# Fitting a helical minibinder to aromatic strands and a charged rim

How can a small protein cover exposed aromatic rings while also accommodating the charges of both signs around them? This is the problem posed by the RNA polymerase sigma-70 region 4 domain-containing protein from Micrococcaceae. Its site combines strands bearing phenylalanine and tyrosine, loops bearing arginine, and a helix that mixes acidic and nonpolar side chains.

Target sequence: MTLHVTAVRDGRFWFVTSDDIENFYTQARNLAEIPVMARDLASQLTGRPESDFNVEVSIDTPEVTAHLLEAAALAAKAEELKAESARERRAAALVLRRQGVTVRDIGTVLGVSHQRAQQLVSR

Starting minibinder, 93 residues: SREEKRRAVKKNVVLIVVKAVQEEIPDLTPEELQEVVRIGFRFFLELVDEILDEFPDIPEEEIYEIVEEKAREFARAMRRIYRRRQRRRGFRR

Predicted complex (target, then binder):
């Protein structure tokens, strides 16, 4: 039987509940203990051996999840802005190339190595 | 080991707390039962840690006797609170 449990952090312990078994409440000091504590309680409440239970743990941390989602959104925006900045630098290098400026001098104008300047004007 | 004893004690203590709450307030909704039990876990898990930190060799049965008495007191205090909530919810006229 797959036993779905939800773990919520409460100070110094994880409060563990399940909707699969009535009146299922237990605790664990750390996440690794949750399957052990959950199987033991499930066995006591149902009379089935602990080996009948496969525990799936869901961690309910909505405030943490909200911050992680915002961080991921900001990271995605930063990548977009980096890509836009790179396109503008390439455009600047290409203007100089059209004017006949050497790759060495393009590097000097843009403050980059000649190797980097070559990369900017190559496709 | 000390960690195995602590785990075993906490396993049994949470059962004592749940049993005391269900016996003293049998008409709690599932949501209310979870709320009361969670409050109880905060107090009693800390109590167990304090006892075992100071008296690591204490017989487990002495811990259970202490917790059983205090869990009934806790449940009775919570019963008083939840009877007030039930009256407010039940009296709508």
């Amino acid at each position: 039987m797959t036993l779905h449990v939800t773990a919520v952090r409460d100070g110094r312990f994880w409060f563990v509940t399940s909707d699969d078994i009535e009146n299922f409440y237990t605790q664990a000091r750390n996440l690794a203990e949750i399957p052990v504590m959950a199987r033991d309680l499930a066995s006591q409440l149902t009379g089935r051996p602990e080996s009948d239970f496969n525990v799936e743990v869901s961690i309910d941390t909505p405030e943490v999840t909200a911050h992680l989602l915002e961080a991921a959104a900001l990271a995605a925006k930063a990548e977009e802005l980096k890509a836009e900045s790179a396109r503008e630098r390439r455009a600047a290098a290409l203007v100089l190339r059209r004017q006949g400026v050497t790759v060495r001098d393009i590097g000097t104008v843009l403050g980059v190595s000649h190797q980097r300047a070559q990369q900017l004007v190559s496709r | 080991s000390r960690e195995e004893k602590r785990r075993a004690v906490k396993k049994n203590v949470v059962l004592i707390v749940v049993k005391a709450v269900q016996e003293e307030i049998p008409d709690l909704t599932p949501e209310e039962l979870q709320e009361v039990v969670r409050i109880g876990f905060r107090f009693f898990l800390e109590l167990v840690d304090e006892i075992l930190d100071e008296f690591p060799d204490i017989p487990e049965e002495e811990i259970y006797e202490i917790v059983e008495e205090k869990a009934r007191e806790f449940a009775r205090a919570m019963r008083r609170i939840y009877r007030r909530r039930q009256r407010r919810r039940g009296f709508r006229r």

The binder's helix 2 lies across the target's strands, while helix 1 reaches toward the target's helix. All structures and effects described here come from computation, with no experimental measurement. Each round makes substitutions in the incumbent, the best design so far.

## Around the target's Tyr25

Round 1 tries Val18Trp/Gln34Met, and the variant is predicted to bind far more weakly than the start. Originally, binder Val18 in helix 1 rests against target Tyr25, and binder Gln34 in helix 2 meets target Phe15, Thr17 and Tyr25. The variant cannot be placed reliably, so its contacts are unknown. Bulky tryptophan may crowd this corner, but its effect cannot be separated from methionine's. The start remains the incumbent.

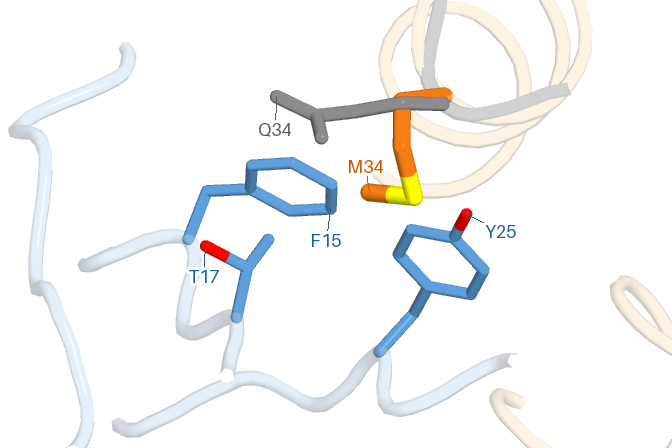
Gln34Met laid onto the earlier pose, with the old side chain gray, the new one orange, and target Phe15, Thr17 and Tyr25 blue. In every panel, a dashed line is a polar contact in that particular model; the text counts only contacts that most of the models share.

Round 2, Leu15Asn/Val18Leu/Gln34Met, also gives much weaker predicted binding and is discarded. Binder Leu15 in helix 1 originally grazes target Leu41 and Gln44, and the variant again has no dependable placement. Methionine at binder position 34 is common to both rounds, but replacing leucine with polar asparagine, a poor helix former, could also be costly.

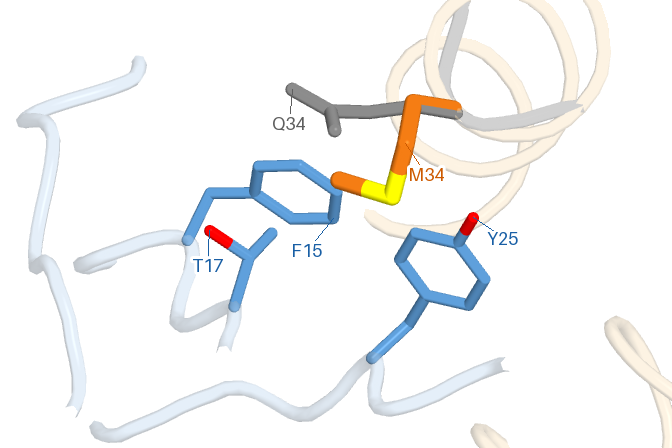
Gln34Met in this variant, overlaid on the earlier pose beside target Phe15, Thr17 and Tyr25.

## The charges near the target's Arg29

Round 3 introduces Arg7Leu/Lys10Asp in helix 1, and the design is predicted to bind far more tightly. Binder position 7 trades a salt bridge with target Glu33 and contact with Met37 for nonpolar contact with target Val36. Binder position 10 leaves target Gln27 to pair with Arg29 and touch Met37, although it sits near the like charge of target Glu33.

Binder Arg6 now bridges to that glutamate while lying against the similarly positive target Arg29. Meanwhile, binder Lys11 loses its salt bridge to target Asp40, and binder Phe41 leaves target Phe13. Better charge pairing and nonpolar burial plausibly outweigh these costs. Both substitutions are carried forward.

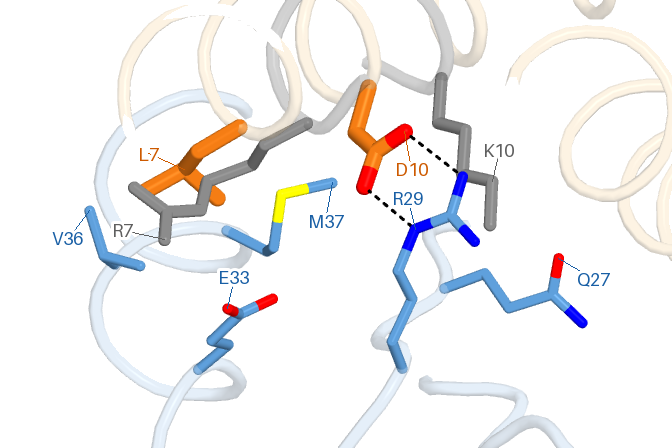
Arg7Leu/Lys10Asp among target Gln27, Arg29, Glu33, Val36 and Met37.

With Leu7Lys/Asp10Ser/Asp49Thr in round 4, predicted binding becomes far weaker, and the incumbent stays. The changes remove the leucine beside target Val36 and the acids paired with target Arg29, of which binder Asp49 in helix 2 also pairs with target Arg12. No trustworthy arrangement emerges, but stripping negative charge from a surface facing arginines is a likely cause.

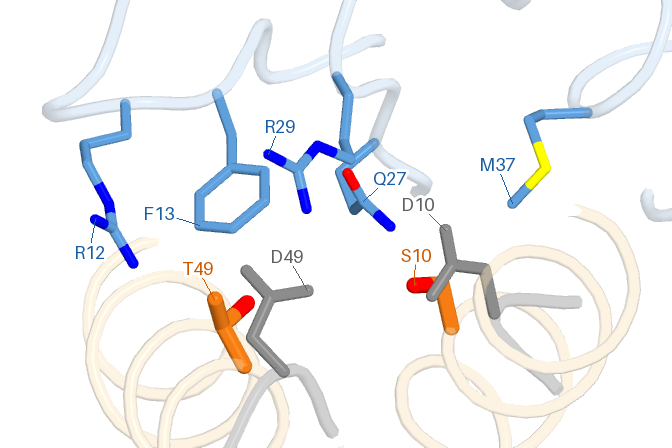
Asp49Thr and Asp10Ser with target Arg12, Phe13, Gln27, Arg29 and Met37.

## The aromatic face and its borders

Round 5 tests Val18Leu/Leu33Phe/Gln34Lys, which is predicted to bind more tightly and becomes the incumbent. Binder Leu18 brushes target Tyr25 and Leu41, where valine no longer had a stable partner. In helix 2, Phe33 keeps the contact with target Tyr25, and Lys34 keeps those with target Phe15 and Tyr25.

A ring and a long, positively tipped chain can both suit aromatic neighbours, though no substitution is isolated here. Other contacts shift too: binder Arg42 gains a backbone hydrogen bond to target Gln27, binder Pro30 loses one to target Tyr25, and binder Glu46 stops pairing with target Arg12.

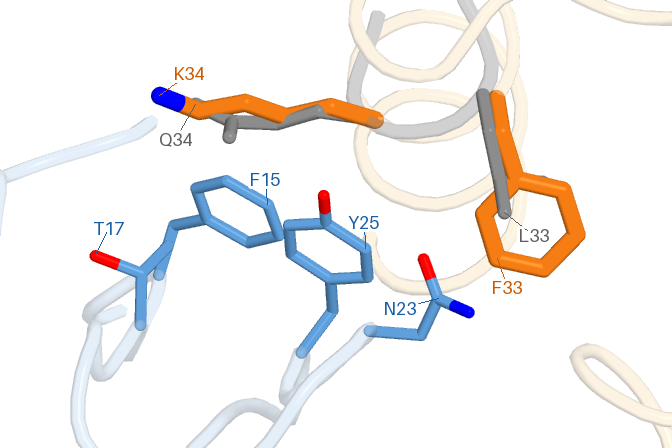
Gln34Lys and Leu33Phe beside target Phe15, Thr17, Asn23 and Tyr25.

In round 6, Arg6Gln/Asp10Tyr/Phe41Asn is predicted to bind more weakly and is set aside. Binder Gln6 hydrogen-bonds to target Arg29, and binder Tyr10 touches target Phe13, Arg29 and Met37, but both positions lose their salt bridges. In helix 2, Phe41 spanned target Phe15, Tyr25, Thr26 and Gln27, whereas asparagine reaches only Gln27, with a hydrogen bond. The new interactions apparently do not repay the lost charge pairing and aromatic cover.

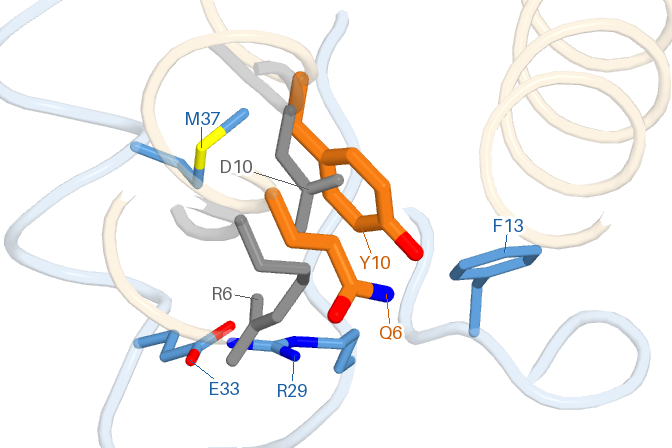
Asp10Tyr and Arg6Gln with target Phe13, Arg29, Glu33 and Met37.

Round 7 makes Leu7Met/Glu46Arg. Modelled binding weakens, so neither is kept. Binder Met7 adds target Met37 to leucine's contacts with target Glu33 and Val36, but Arg46 in helix 2 gives up glutamate's contact with target Phe13. Binder Arg42 also leaves that ring, and backbone hydrogen bonds to target Gln27 and Arg29 disappear. Extra positive charge near the target's loop arginines may unsettle this stretch.

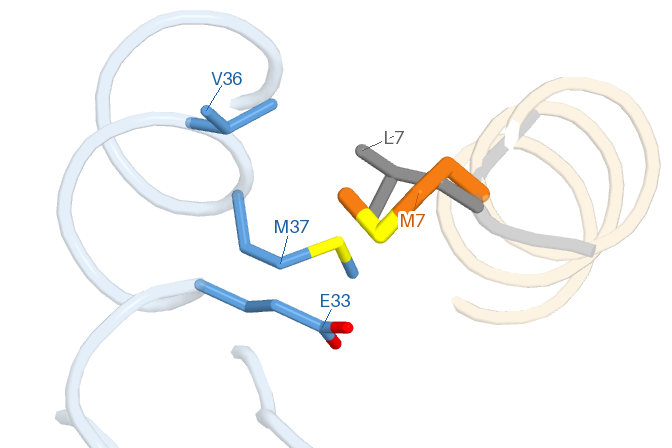
Leu7Met beside target Glu33, Val36 and Met37.

Round 8 brings Arg6Leu/Lys34Ile, which is predicted to bind far more weakly and is dropped. Binder Leu6 still lies against target Arg29 but cannot form the salt bridge to target Glu33. Binder Ile34 retains contact with target Phe15 and Tyr25, and binder Leu18 settles against the same tyrosine. The missing charge pair or isoleucine's branched shape may matter, although the contacts do not fully explain so large a loss.

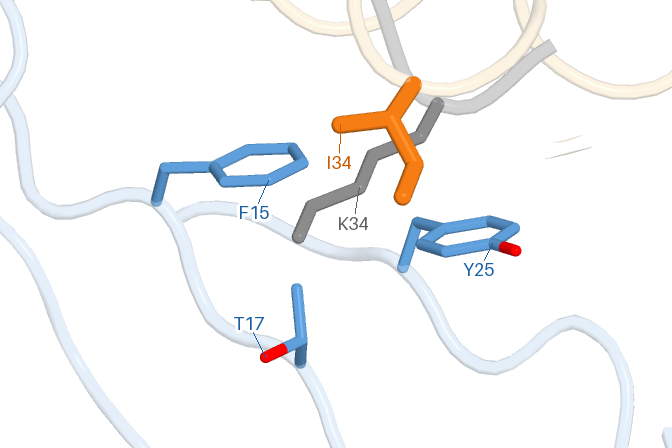
Lys34Ile with target Phe15, Thr17 and Tyr25.

Round 9 changes only Leu45Phe, and the result is predicted to bind more tightly. This helix 2 position already touches target Phe13 and Gln27 and makes a backbone hydrogen bond to target Arg29. Phenylalanine preserves all of that and extends over target Ala28 and Arg29. The backbone hydrogen bond to target Gln27 passes from binder Arg42 to Phe41. Here the credit belongs to one substitution, probably because the broad ring fills space that leucine leaves open. Phe45 joins the incumbent.

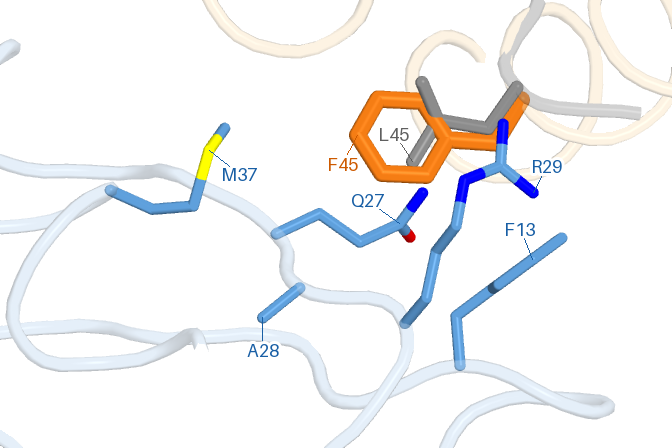
Leu45Phe among target Phe13, Gln27, Ala28, Arg29 and Met37.

## Beside the target's loops

Leu18Ile/Glu46Ile, in round 10, leaves predicted binding about the same, and the incumbent stands. Binder position 18 still skims target Tyr25 and Leu41, and binder position 46 still meets target Phe13. The latter contact seems not to require an acid.

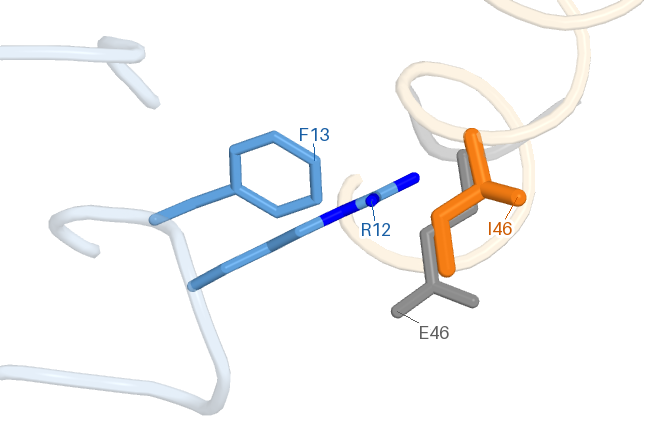
Glu46Ile next to target Arg12 and Phe13.

Round 11 combines Arg42His/Glu46Asp/Glu65Arg, with essentially unchanged predicted affinity. Binder position 42 exchanges a salt bridge with target Asp10 for a hydrogen bond to its backbone, while binder Asp46 gains a salt bridge with target Arg12. Both still touch target Phe13, so loss and gain may cancel. Position 65, in binder helix 3, has no lasting target contact either way. None is adopted.

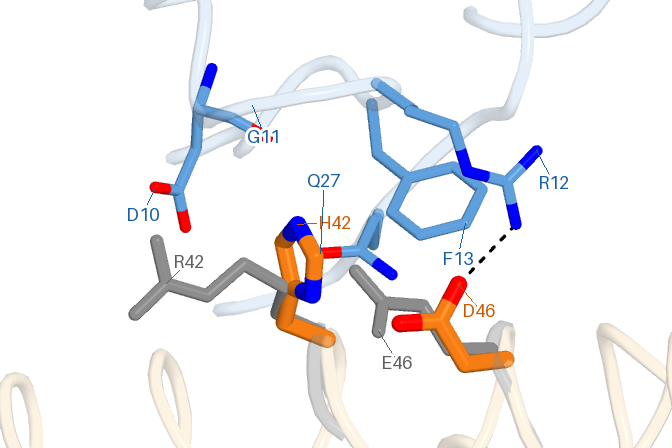
Arg42His and Glu46Asp with target Asp10, Gly11, Arg12, Phe13 and Gln27.

In round 12, Val48Phe is predicted to bind about as tightly as the incumbent and is not retained. Either side chain at this helix 2 position only grazes target Arg29. Binder Arg42 gains a backbone hydrogen bond to target Gln27, while binder Phe45 loses its bond to target Arg29 and its contact with Ala28. A larger ring seems to offer little where it covers no new surface.

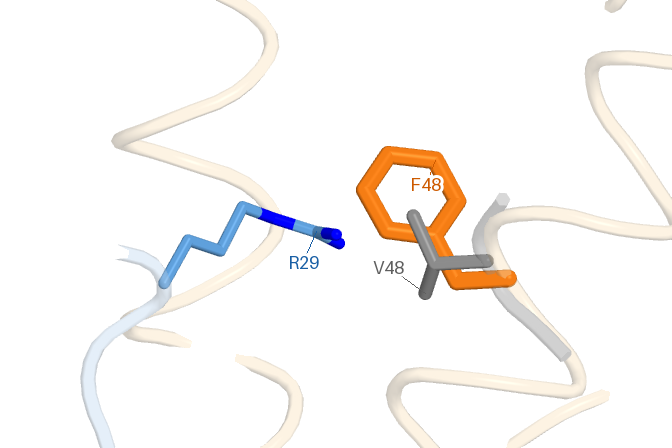
Val48Phe near target Arg29.

## Along the target's helix and adjoining strands

Round 13 tries Asp10Arg/Lys11Arg/Lys34Gln, and binding is predicted to be weaker. Binder Arg10 pairs with target Glu33 but puts positive charge beside target Arg29, and binder Arg6 loses its hold on both. Binder Arg11 adds salt bridges to target Asp40 and Glu50, while binder Gln34 keeps lysine's aromatic neighbours. The added pairs may be outweighed by disruption of the existing charge network. The incumbent is unchanged.

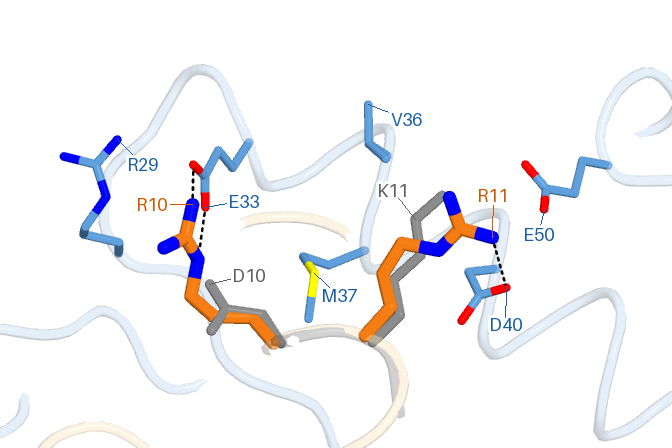
Asp10Arg and Lys11Arg with target Arg29, Glu33, Val36, Met37, Asp40 and Glu50.

For round 14's Lys11Asp/Pro30Phe/Arg42Ser, the prediction is far weaker binding, so the incumbent holds. Binder Lys11 lay against target Met37 and Asp40, where aspartate could be repelled. Binder Pro30 in helix 2 lightly touched target Tyr25, and binder Arg42 both paired with target Asp10 and covered Phe13, roles that short, neutral serine is unlikely to fill. The variant's placement is too uncertain to check these explanations.

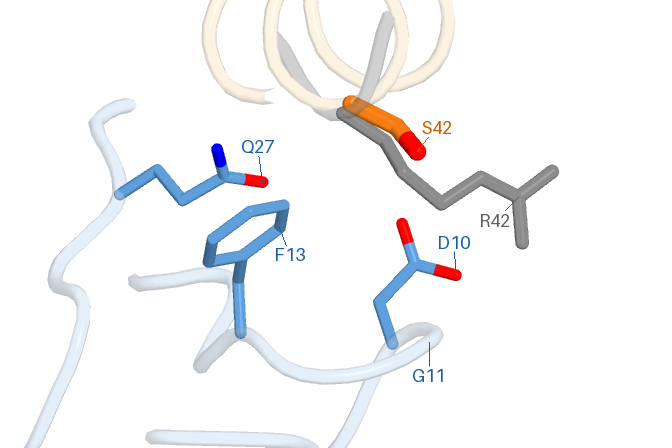
Arg42Ser superimposed on the earlier pose, with target Asp10, Gly11, Phe13 and Gln27.

Round 15 makes Leu7Val, which has no appreciable effect on predicted binding. The binder's leucine rests against target Glu33 and Val36, whereas valine only just reaches those residues and Met37. Snug contact here appears dispensable. Leucine stays.

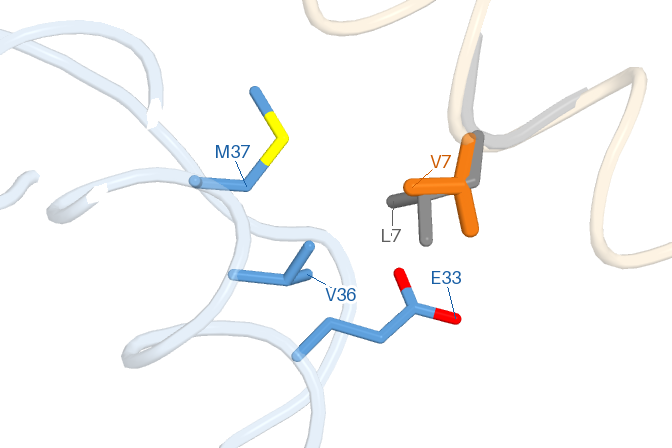
Leu7Val beside target Glu33, Val36 and Met37.

In round 16, Val14Ser/Leu18Val is predicted to bind more weakly and is not carried forward. In helix 1, Val14 sat against target Thr26, while serine makes only glancing contact with target Thr26 and Met37. Binder Val18 loses leucine's light touch on target Tyr25 and Leu41. Although binder Val37 regains target Phe15, thinning helix 1's nonpolar face probably costs more.

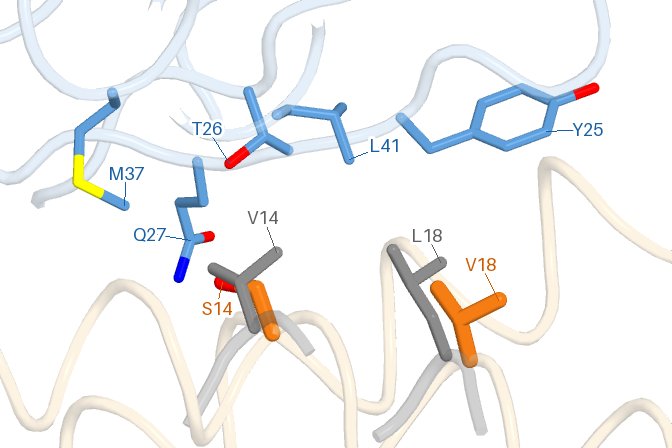
Val14Ser/Leu18Val with target Tyr25, Thr26, Gln27, Met37 and Leu41.

## The interface as a whole

The best design is the one from round 9, which carries Arg7Leu/Lys10Asp/Val18Leu/Leu33Phe/Gln34Lys/Leu45Phe. It is predicted to bind far more tightly than the start, and its interface is modelled with confidence.

Its sequence: SREEKRLAVDKNVVLIVLKAVQEEIPDLTPEEFKEVVRIGFRFFFELVDEILDEFPDIPEEEIYEIVEEKAREFARAMRRIYRRRQRRRGFRR

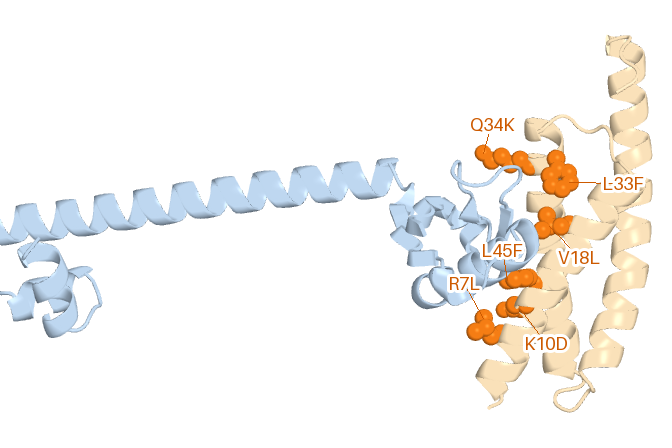
The whole final complex, with the target pale blue, the binder pale orange, and side chains that differ from the start as orange spheres.

The predictions favor broad aromatic cover of the target's strands by binder Phe33, Phe41 and Phe45, with direct evidence from a single substitution only for Phe45. Binder Lys34 and Val37 extend that cover, and nonpolar side chains at binder positions 14 and 18 appear to support it.

Around this core, they favor charges matched to local partners: binder Arg6 with target Glu33, binder Asp10 with target Arg29, binder Asp49 with target Arg12 and Arg29, and binder Arg38 and Arg42 with target Asp10. There is latitude at binder position 7, which takes leucine or valine, and at 48, which takes valine or phenylalanine. In the combinations tried, binder position 46 also accepts isoleucine or aspartate, and 42 accepts histidine.

The cautions are less certain because they come from grouped substitutions. On the binder, the predictions argue against removing the acids at 10 and 49 or the arginine at 6, placing arginine at 10 or 46 or an acid at 11, and using small polar residues at 14, 15, 41 or 42. Tryptophan at 18 and methionine or isoleucine at 34 appear only in variants predicted to bind far more weakly.